The starting design is an 88-residue minibinder against a putative pre-16S rRNA nuclease from Pseudomonadota.

Target: MSERSFLAFDFGTRTVGVASGNTLTGTATPLTSLALQGDARWGAITRLLAEWRPDAIVVGVPFHPDGAAHVNTRRARRFAADLASRYGLPVHEVDERYTTTAARERGATDLDAAAAAIILEQFLANGS

Starting binder: SELFKVIKKGLRKAGKKVAKTRNPDAAKNPKVIEDLKKIFLNSVSKKEREILKKMSEEDEKLVLMILLELKTGVISEEKIEETIDKIQ

This is the structural model for those sequences.
Amino acid sequence: MSERSFLAFDFGTRTVGVASGNTLTGTATPLTSLALQGDARWGAITRLLAEWRPDAIVVGVPFHPDGAAHVNTRRARRFAADLASRYGLPVHEVDERYTTTAARERGATDLDAAAAAIILEQFLANGS
Amino acid sequence: SELFKVIKKGLRKAGKKVAKTRNPDAAKNPKVIEDLKKIFLNSVSKKEREILKKMSEEDEKLVLMILLELKTGVISEEKIEETIDKIQ
């Protein structure tokens, strides 16, 4: 597989958590959280992608516990589609139902960035 | 190849130095990637830095991501040797 480096996003309407990771170590690093919306958010994402130049993007997608979609499912999927359209990179979605407990257990100080790292590590563990 | 030998040498040396200055919050520094790149480049000779100009964007990203993981403590120095031959 040619995809070896990634940025992951934990999408939220108010904030977006960001992490980086790779297949060589199978681990991810929380980077930052973006408390931005609209064009300012996209500008910040553009700068992160220019700096990190990942092979692919990973986006967490929240669901109701029973797997039903809710409004944030659609927003996260739209965000993933917009990433693909704007940057022309592969975008992979990760079901967030299996990540939330791990974030609490880590005791992270930047919860949004930590959640993005957990999302990415789940993706890396499932093989890319 | 001569390029990958230089990348591996730089990663070993930079990784060792970076691991000694571990900072779990390093990713919050907006200059962290620039700083890690400087450490990596300064870990090899001037002639070897010319060879590194041939490094692909993908390999540079991987090296810098590994160094960031060492700097933040996500991985230990032992992990460098486990991953170094995978860079090719």
């Amino acid at each position: 597989m040619s995809e070896r480096s990634f940025l992951a996003f934990d999408f939220g309407t108010r904030t977006v958590g960001v992490a980086s990771g790779n297949t060589l170590t199978g681990t991810a690093t929380p980077l930052t959280s973006l408390a931005l919306q609209g064009d300012a958010r996209w500008g910040a994402i553009t700068r992160l992608l220019a700096e990190w130049r990942p092979d692919a993007i990973v986006v967490g997608v929240p669901f109701h516990p029973d797997g039903a979609a809710h409004v944030n499912t659609r927003r996260a999927r739209r965000f993933a589609a917009d990433l693909a359209s704007r940057y022309g990179l592969p975008v992979h979605e990760v079901d967030e139902r299996y990540t939330t407990t791990a974030a609490r257990e880590r005791g992270a100080t930047d919860l949004d960035a930590a959640a993005a790292a957990i999302i990415l590590e789940q993706f890396l563990a499932n093989g890319s | 190849s001569e390029l990958f030998k230089v990348i591996k040498k730089g990663l070993r040396k930079a990784g060792k130095k970076v691991a000694k200055t571990r900072n779990p919050d390093a990713a919050k520094n907006p200059k962290v990637i620039e700083d890690l790149k400087k450490i990596f480049l300064n870990s090899v000779s001037k002639k070897e830095r010319e060879i590194l100009k041939k490094m692909s964007e993908e390999d540079e990203k991987l090296v810098l991501m590994i160094l960031l993981e060492l700097k933040t403590g996500v991985i230990s120095e032992e992990k460098i040797e486990e991953t170094i031959d995978k860079i090719q």

The binder's fourth helix lies across target strands and loops, packing against S5, T29 and W52, with salt bridges to R4, R53 and D55. Its second helix also reaches target W52, and its fifth rests on target loop residues L24 and T25. All structures and binding effects here come from computation, not experiment. Each mutant alters the baseline, the best binder so far.

## Mutant 1

Problem: Binder I33, in helix 2, touches target E51 and W52; binder T72, in helix 4, touches target T29. Assess whether I33L with T72F damages binding.

Solution: It does; predicted binding suffers badly, and no reliable pose emerges. Phenylalanine may crowd target T29, but the pair does not isolate either mutation.

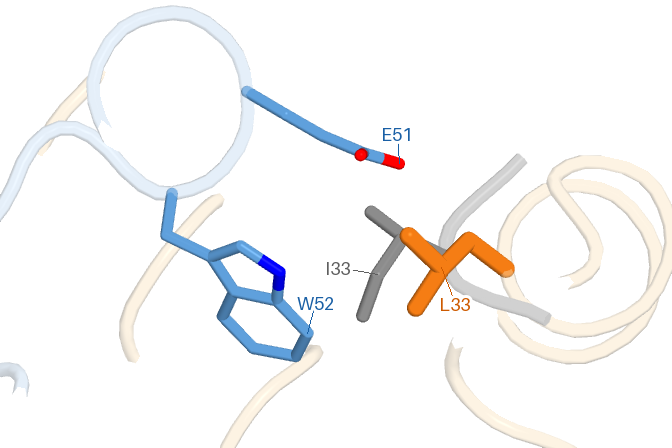
I33L beside target E51 and W52, with the old side chain gray, the new one orange and target residues blue. Here and below, any dashes link polar atoms that lie close in one sampled model; the text follows the consensus of the predictions, so the two can differ.

## Mutant 2

Problem: Binder D59, in helix 4, forms a salt bridge with target R4. Can I order D59V without losing binding?

Solution: Yes, binding is expected to hold steady. Valine only grazes target R4, and binder E58 stops packing there, so this bridge seems dispensable. The baseline stays.

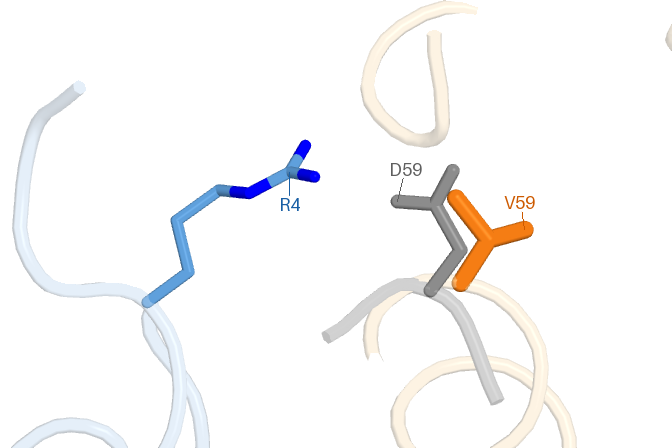
D59V beside target R4.

## Mutant 3

Problem: In helix 4, binder D59 pairs with target R4, and binder L68 lies against target T29 and W52. Would D59E with L68A hurt binding?

Solution: Yes, it is predicted to hurt severely, leaving the binder's placement uncertain. Glutamate keeps the charge while alanine removes hydrophobic bulk, making L68A the likelier cause, though it is untested alone.

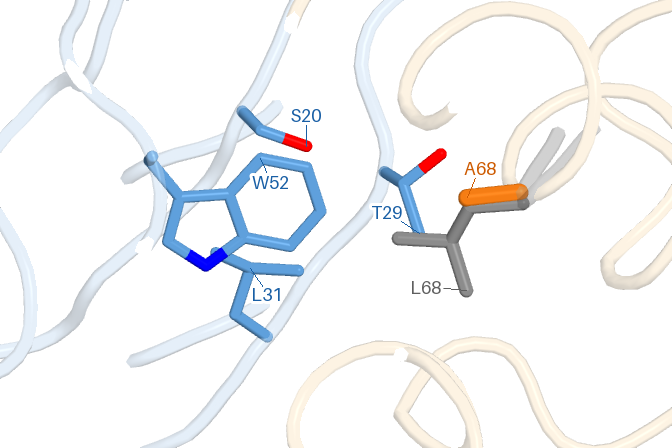
L68A laid onto the baseline's pose, with target S20, T29, L31 and W52.

## Mutant 4

Problem: Binder T83, in helix 5, rests on target L24 and T25. What is the binding outcome of T83I?

Solution: No meaningful shift is predicted, and the baseline stays. Isoleucine keeps target T25, while binder L62 trades target L24 for N22. The threonine hydroxyl appears unnecessary.

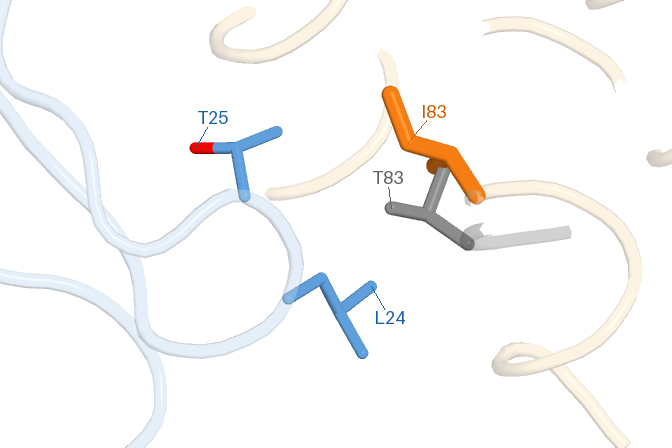
T83I beside target L24 and T25.

## Mutant 5

Problem: The backbone of binder loop residue I87 hydrogen-bonds to target R4. Does I87M reduce the binder's hold?

Solution: No, the modelled hold is about the same. The bond disappears and methionine merely brushes target L24, suggesting that this position contributes little. The baseline stays.

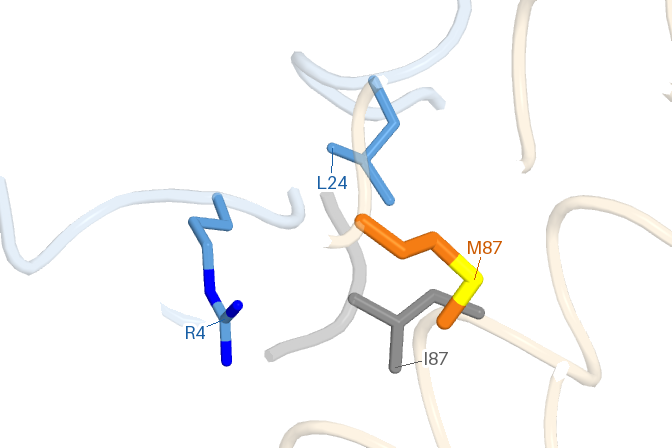
I87M with target R4 and L24.

## Mutant 6

Problem: Binder I33 meets the target helix at E51 and W52. Give a verdict on I33L alone: tighter, looser or the same?

Solution: Tighter, by prediction, and I33L enters the baseline. Leucine touches the same residues, so its different branching may fit better or suit the binder's helix. This also implicates T72F in mutant 1.

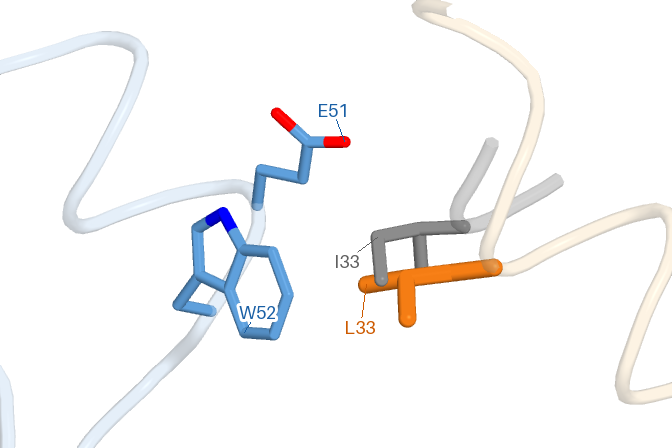
I33L beside target E51 and W52.

## Mutant 7

Problem: Binder M65, in helix 4, contacts target S5 and W52; binder T83 contacts target L24 and T25. Assess whether M65H with T83I damages binding.

Solution: It does; computed binding falls sharply. Isoleucine keeps both partners, but histidine loses target S5, and binder K79 leaves target T25. Since T83I alone is neutral in mutant 4, the likelier trouble is a compact, polar ring filling methionine's place poorly.

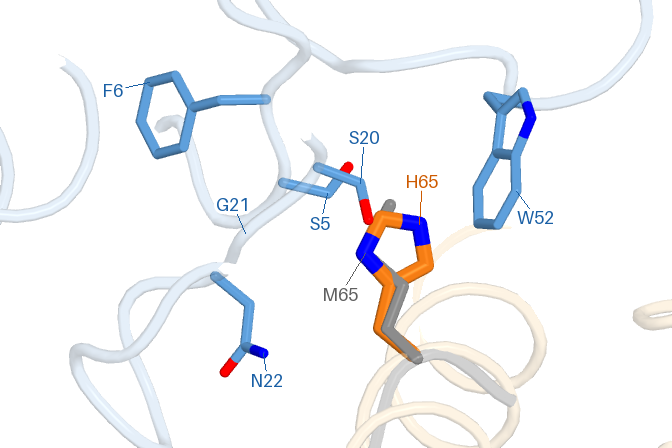
M65H among target S5, S20, G21 and W52.

## Mutant 8

Problem: In helix 4, binder E57 forms a salt bridge with target R53, while binder K61 bonds to that residue's backbone and pairs with target D55. Can I order E57T with K61E without losing binding?

Solution: Yes, predicted binding holds steady. Neither new residue keeps a lasting target contact, but the binder sits differently, which may compensate. The baseline stays.

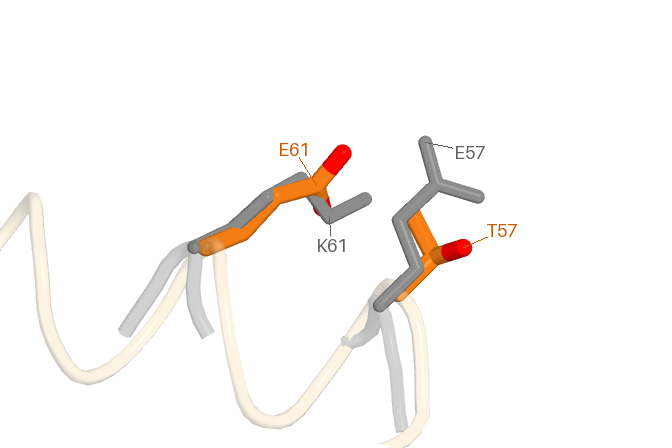
K61E and E57T, with the old binder laid onto the new pose and no target residue close enough to draw.

## Mutant 9

Problem: Binder E57 lies against the oppositely charged target R53. Would E57R hurt binding?

Solution: No, it is actually predicted to help, and E57R joins the baseline. Arginine still packs against target R53, but like charges replace the salt bridge, and binder K79 loses target T25. These contacts do not explain the gain.

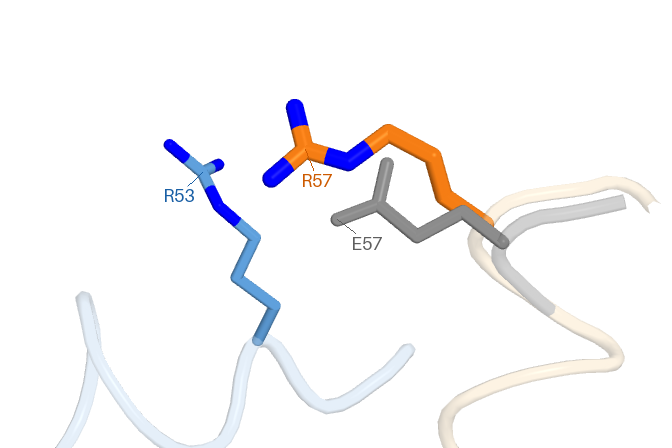
E57R beside target R53.

## Mutant 10

Problem: Binder K61 now bonds to the backbone of target E51 and touches target W52 and R53. What is the binding outcome of K61R?

Solution: A predicted improvement, which is carried forward. Arginine keeps the packing, bonds to the backbone of target R53 and forms a salt bridge with target D55. Its longer reach and extra hydrogen-bond donors may outweigh the nearby positive charge.

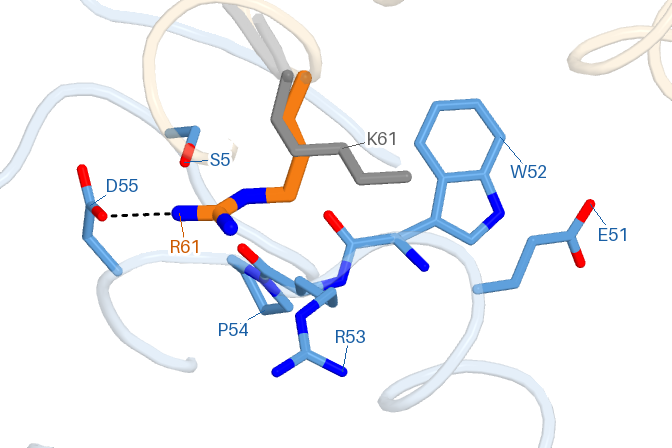
K61R among target E51, W52, R53 and D55.

## Mutant 11

Problem: Binder E69, in helix 4, hydrogen-bonds to target N22, T25 and T27. Does E69R reduce the binder's hold?

Solution: Yes, the modelled hold is greatly reduced, with no dependable pose. A carboxylate can accept hydrogen bonds from this polar cluster; arginine, a bulkier donor, probably cannot take its place.

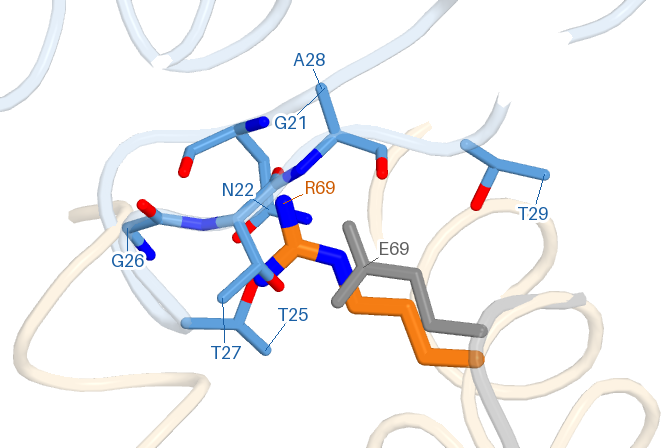
E69R laid onto the baseline's pose, with target N22, T25 and T27.

## Mutant 12

Problem: Binder loop residue I75 sits against target T25 and T27. Give a verdict on I75W: tighter, looser or the same?

Solution: Much looser, by prediction. Tryptophan retains only target T25, suggesting that its broad ring cannot settle against both threonines.

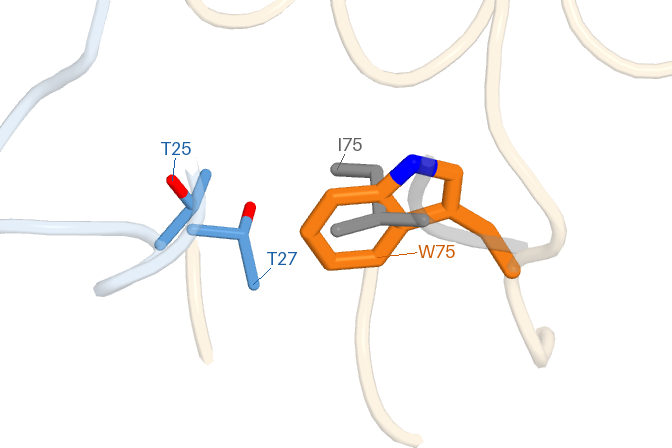
I75W beside target T25 and T27.

## Mutant 13

Problem: Binder L33 touches target E51 and W52; binder R61 engages target W52, R53 and D55. Assess whether L33M with R61Y damages binding.

Solution: It does; predicted binding suffers heavily. Methionine keeps leucine's partners. Tyrosine lies against target E51, W52 and R53, without arginine's hydrogen bond or salt bridge. The rigid ring, the flexible methionine or both could be responsible.

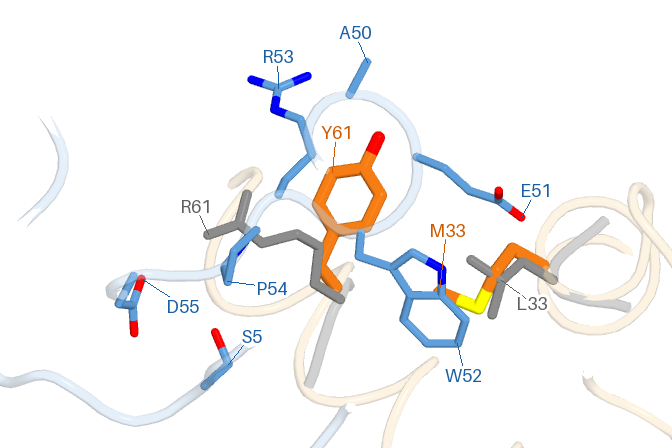
R61Y and L33M among target E51, W52, R53 and D55.

## Mutant 14

Problem: Binder R61 bonds to the backbone of target R53 and pairs with target D55. Can I order R61Q without losing binding?

Solution: Yes, binding is expected to stay level. Glutamine touches target W52 and bonds to its backbone, so reaching the backbone may matter more than charge. The baseline keeps arginine.

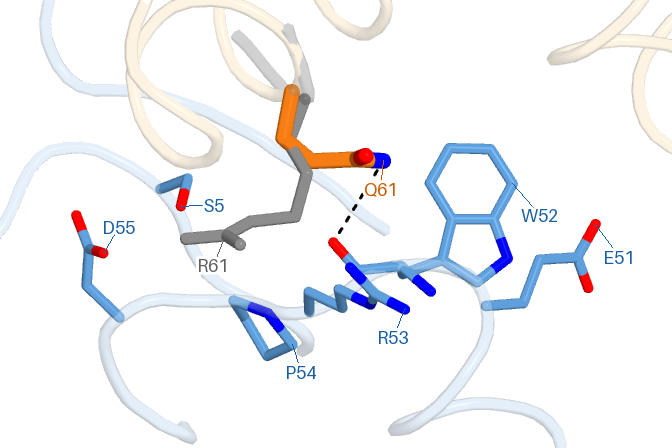
R61Q among target W52, R53 and D55.

## Mutant 15

Problem: Binder L62, in helix 4, nestles among target R4, N22 and L24. Would L62F hurt binding?

Solution: Yes, it is predicted to hurt greatly. Phenylalanine keeps the same neighbours, while binder E58 comes near the like-charged target D55. The ring may fit awkwardly, though the contacts hardly explain so large a loss.

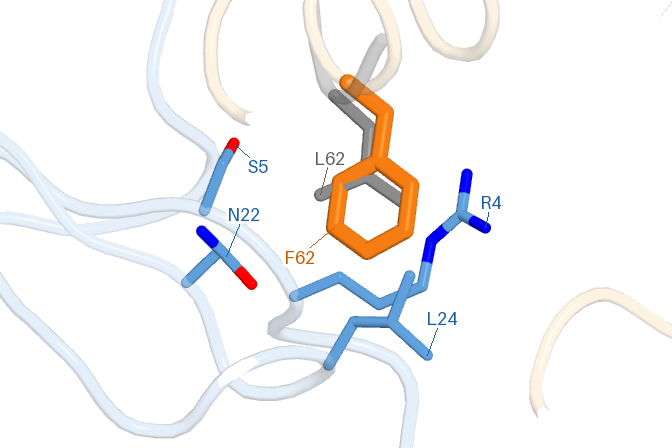
L62F among target R4, S5, N22 and L24.

## Mutant 16

Problem: Binder loop residue K28 has no persistent contact with the target. What is the binding outcome of K28V?

Solution: A predicted reduction. Valine makes no lasting contact either, so the interface offers no explanation; the loop's shape or charge may matter.

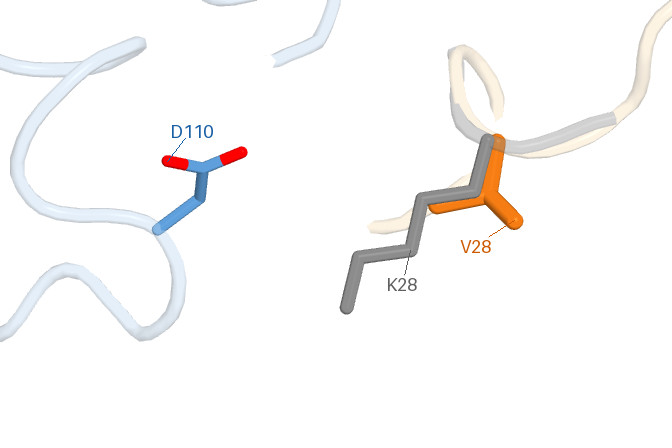
K28V with target D110.

## Mutant 17

Problem: In helix 4, binder E58 only skims target R4 and D55, and binder M65 contacts target S5 and W52. Does E58K with M65Y reduce the binder's hold?

Solution: No, the modelled hold becomes firmer, and both enter the baseline. Lysine forms a salt bridge with target D55. Tyrosine keeps methionine's partners, adds target S20 and G21, and bonds to the backbone of target W52. Charge pairing and fuller packing may both help, but neither mutation is tested alone.

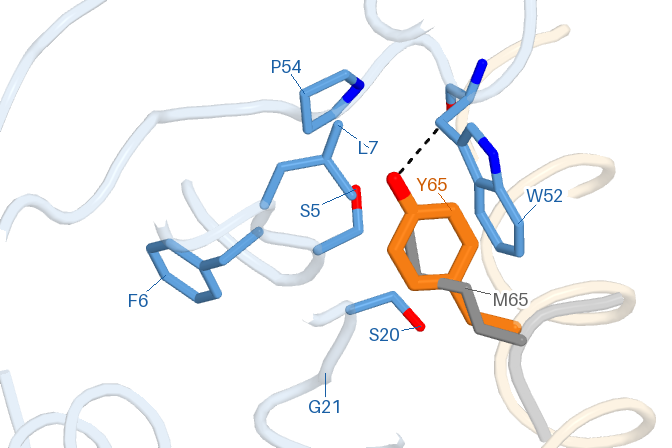
M65Y among target S5, S20, G21 and W52.

## Mutant 18

Problem: Binder L62 still touches target R4, N22 and L24. Give a verdict on L62W: tighter, looser or the same?

Solution: Far looser, by prediction. Tryptophan adds target M1, E3 and S5, but binder D59 loses its salt bridge and binder Y65 loses target S20 and G21. As with phenylalanine, the ring seems too large, here displacing useful contacts.

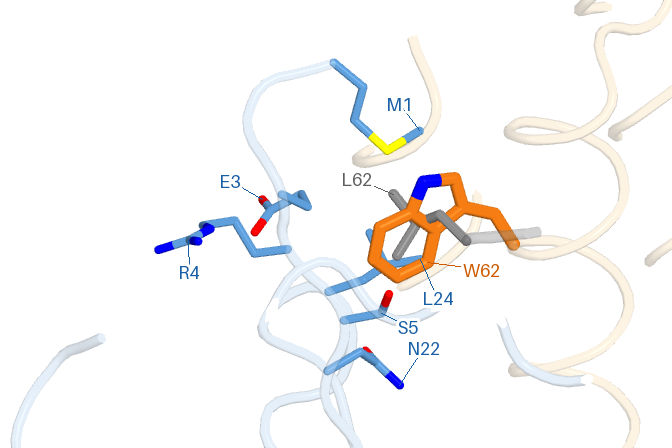
L62W among target M1, E3, R4, S5, N22 and L24.

## What the target wants

The best design is mutant 17, which carries I33L, E57R, E58K, K61R and M65Y and is predicted to bind far better than the start.

Final binder: SELFKVIKKGLRKAGKKVAKTRNPDAAKNPKVLEDLKKIFLNSVSKKEREILKKMSRKDERLVLYILLELKTGVISEEKIEETIDKIQ

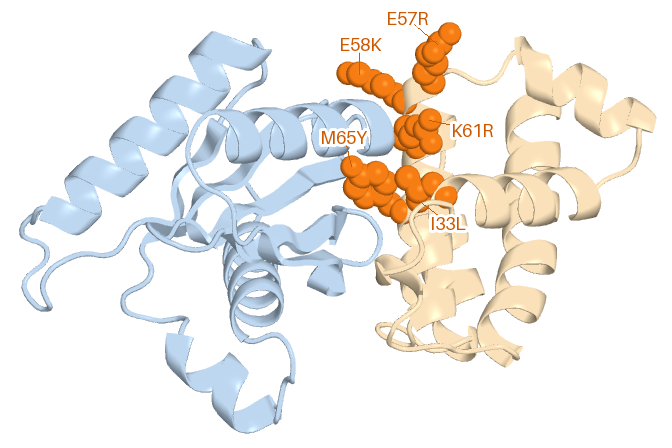
The final complex, with the target pale blue, the binder pale orange and side chains that differ from the start as orange spheres.

The predictions favor an interface carried by binder helix 4. Leucine at 62 fits among target R4, N22 and L24, and glutamate at 69 bonds to target N22, T25 and T27. Paired mutations support, less directly, lysine at 58 facing target D55, tyrosine at 65 and leucine at 68 against target W52, and a small side chain at 72.

They also favor leucine at binder position 33, isoleucine at 75, a long hydrogen-bond donor such as arginine or glutamine at 61 and, for unclear reasons, lysine at 28 and arginine at 57. Binder positions 59, 83 and 87 tolerate the single mutations tried. The changes to avoid are aromatic rings at 62, tryptophan at 75, arginine at 69 and, probably, histidine at 65, alanine at 68 and phenylalanine at 72.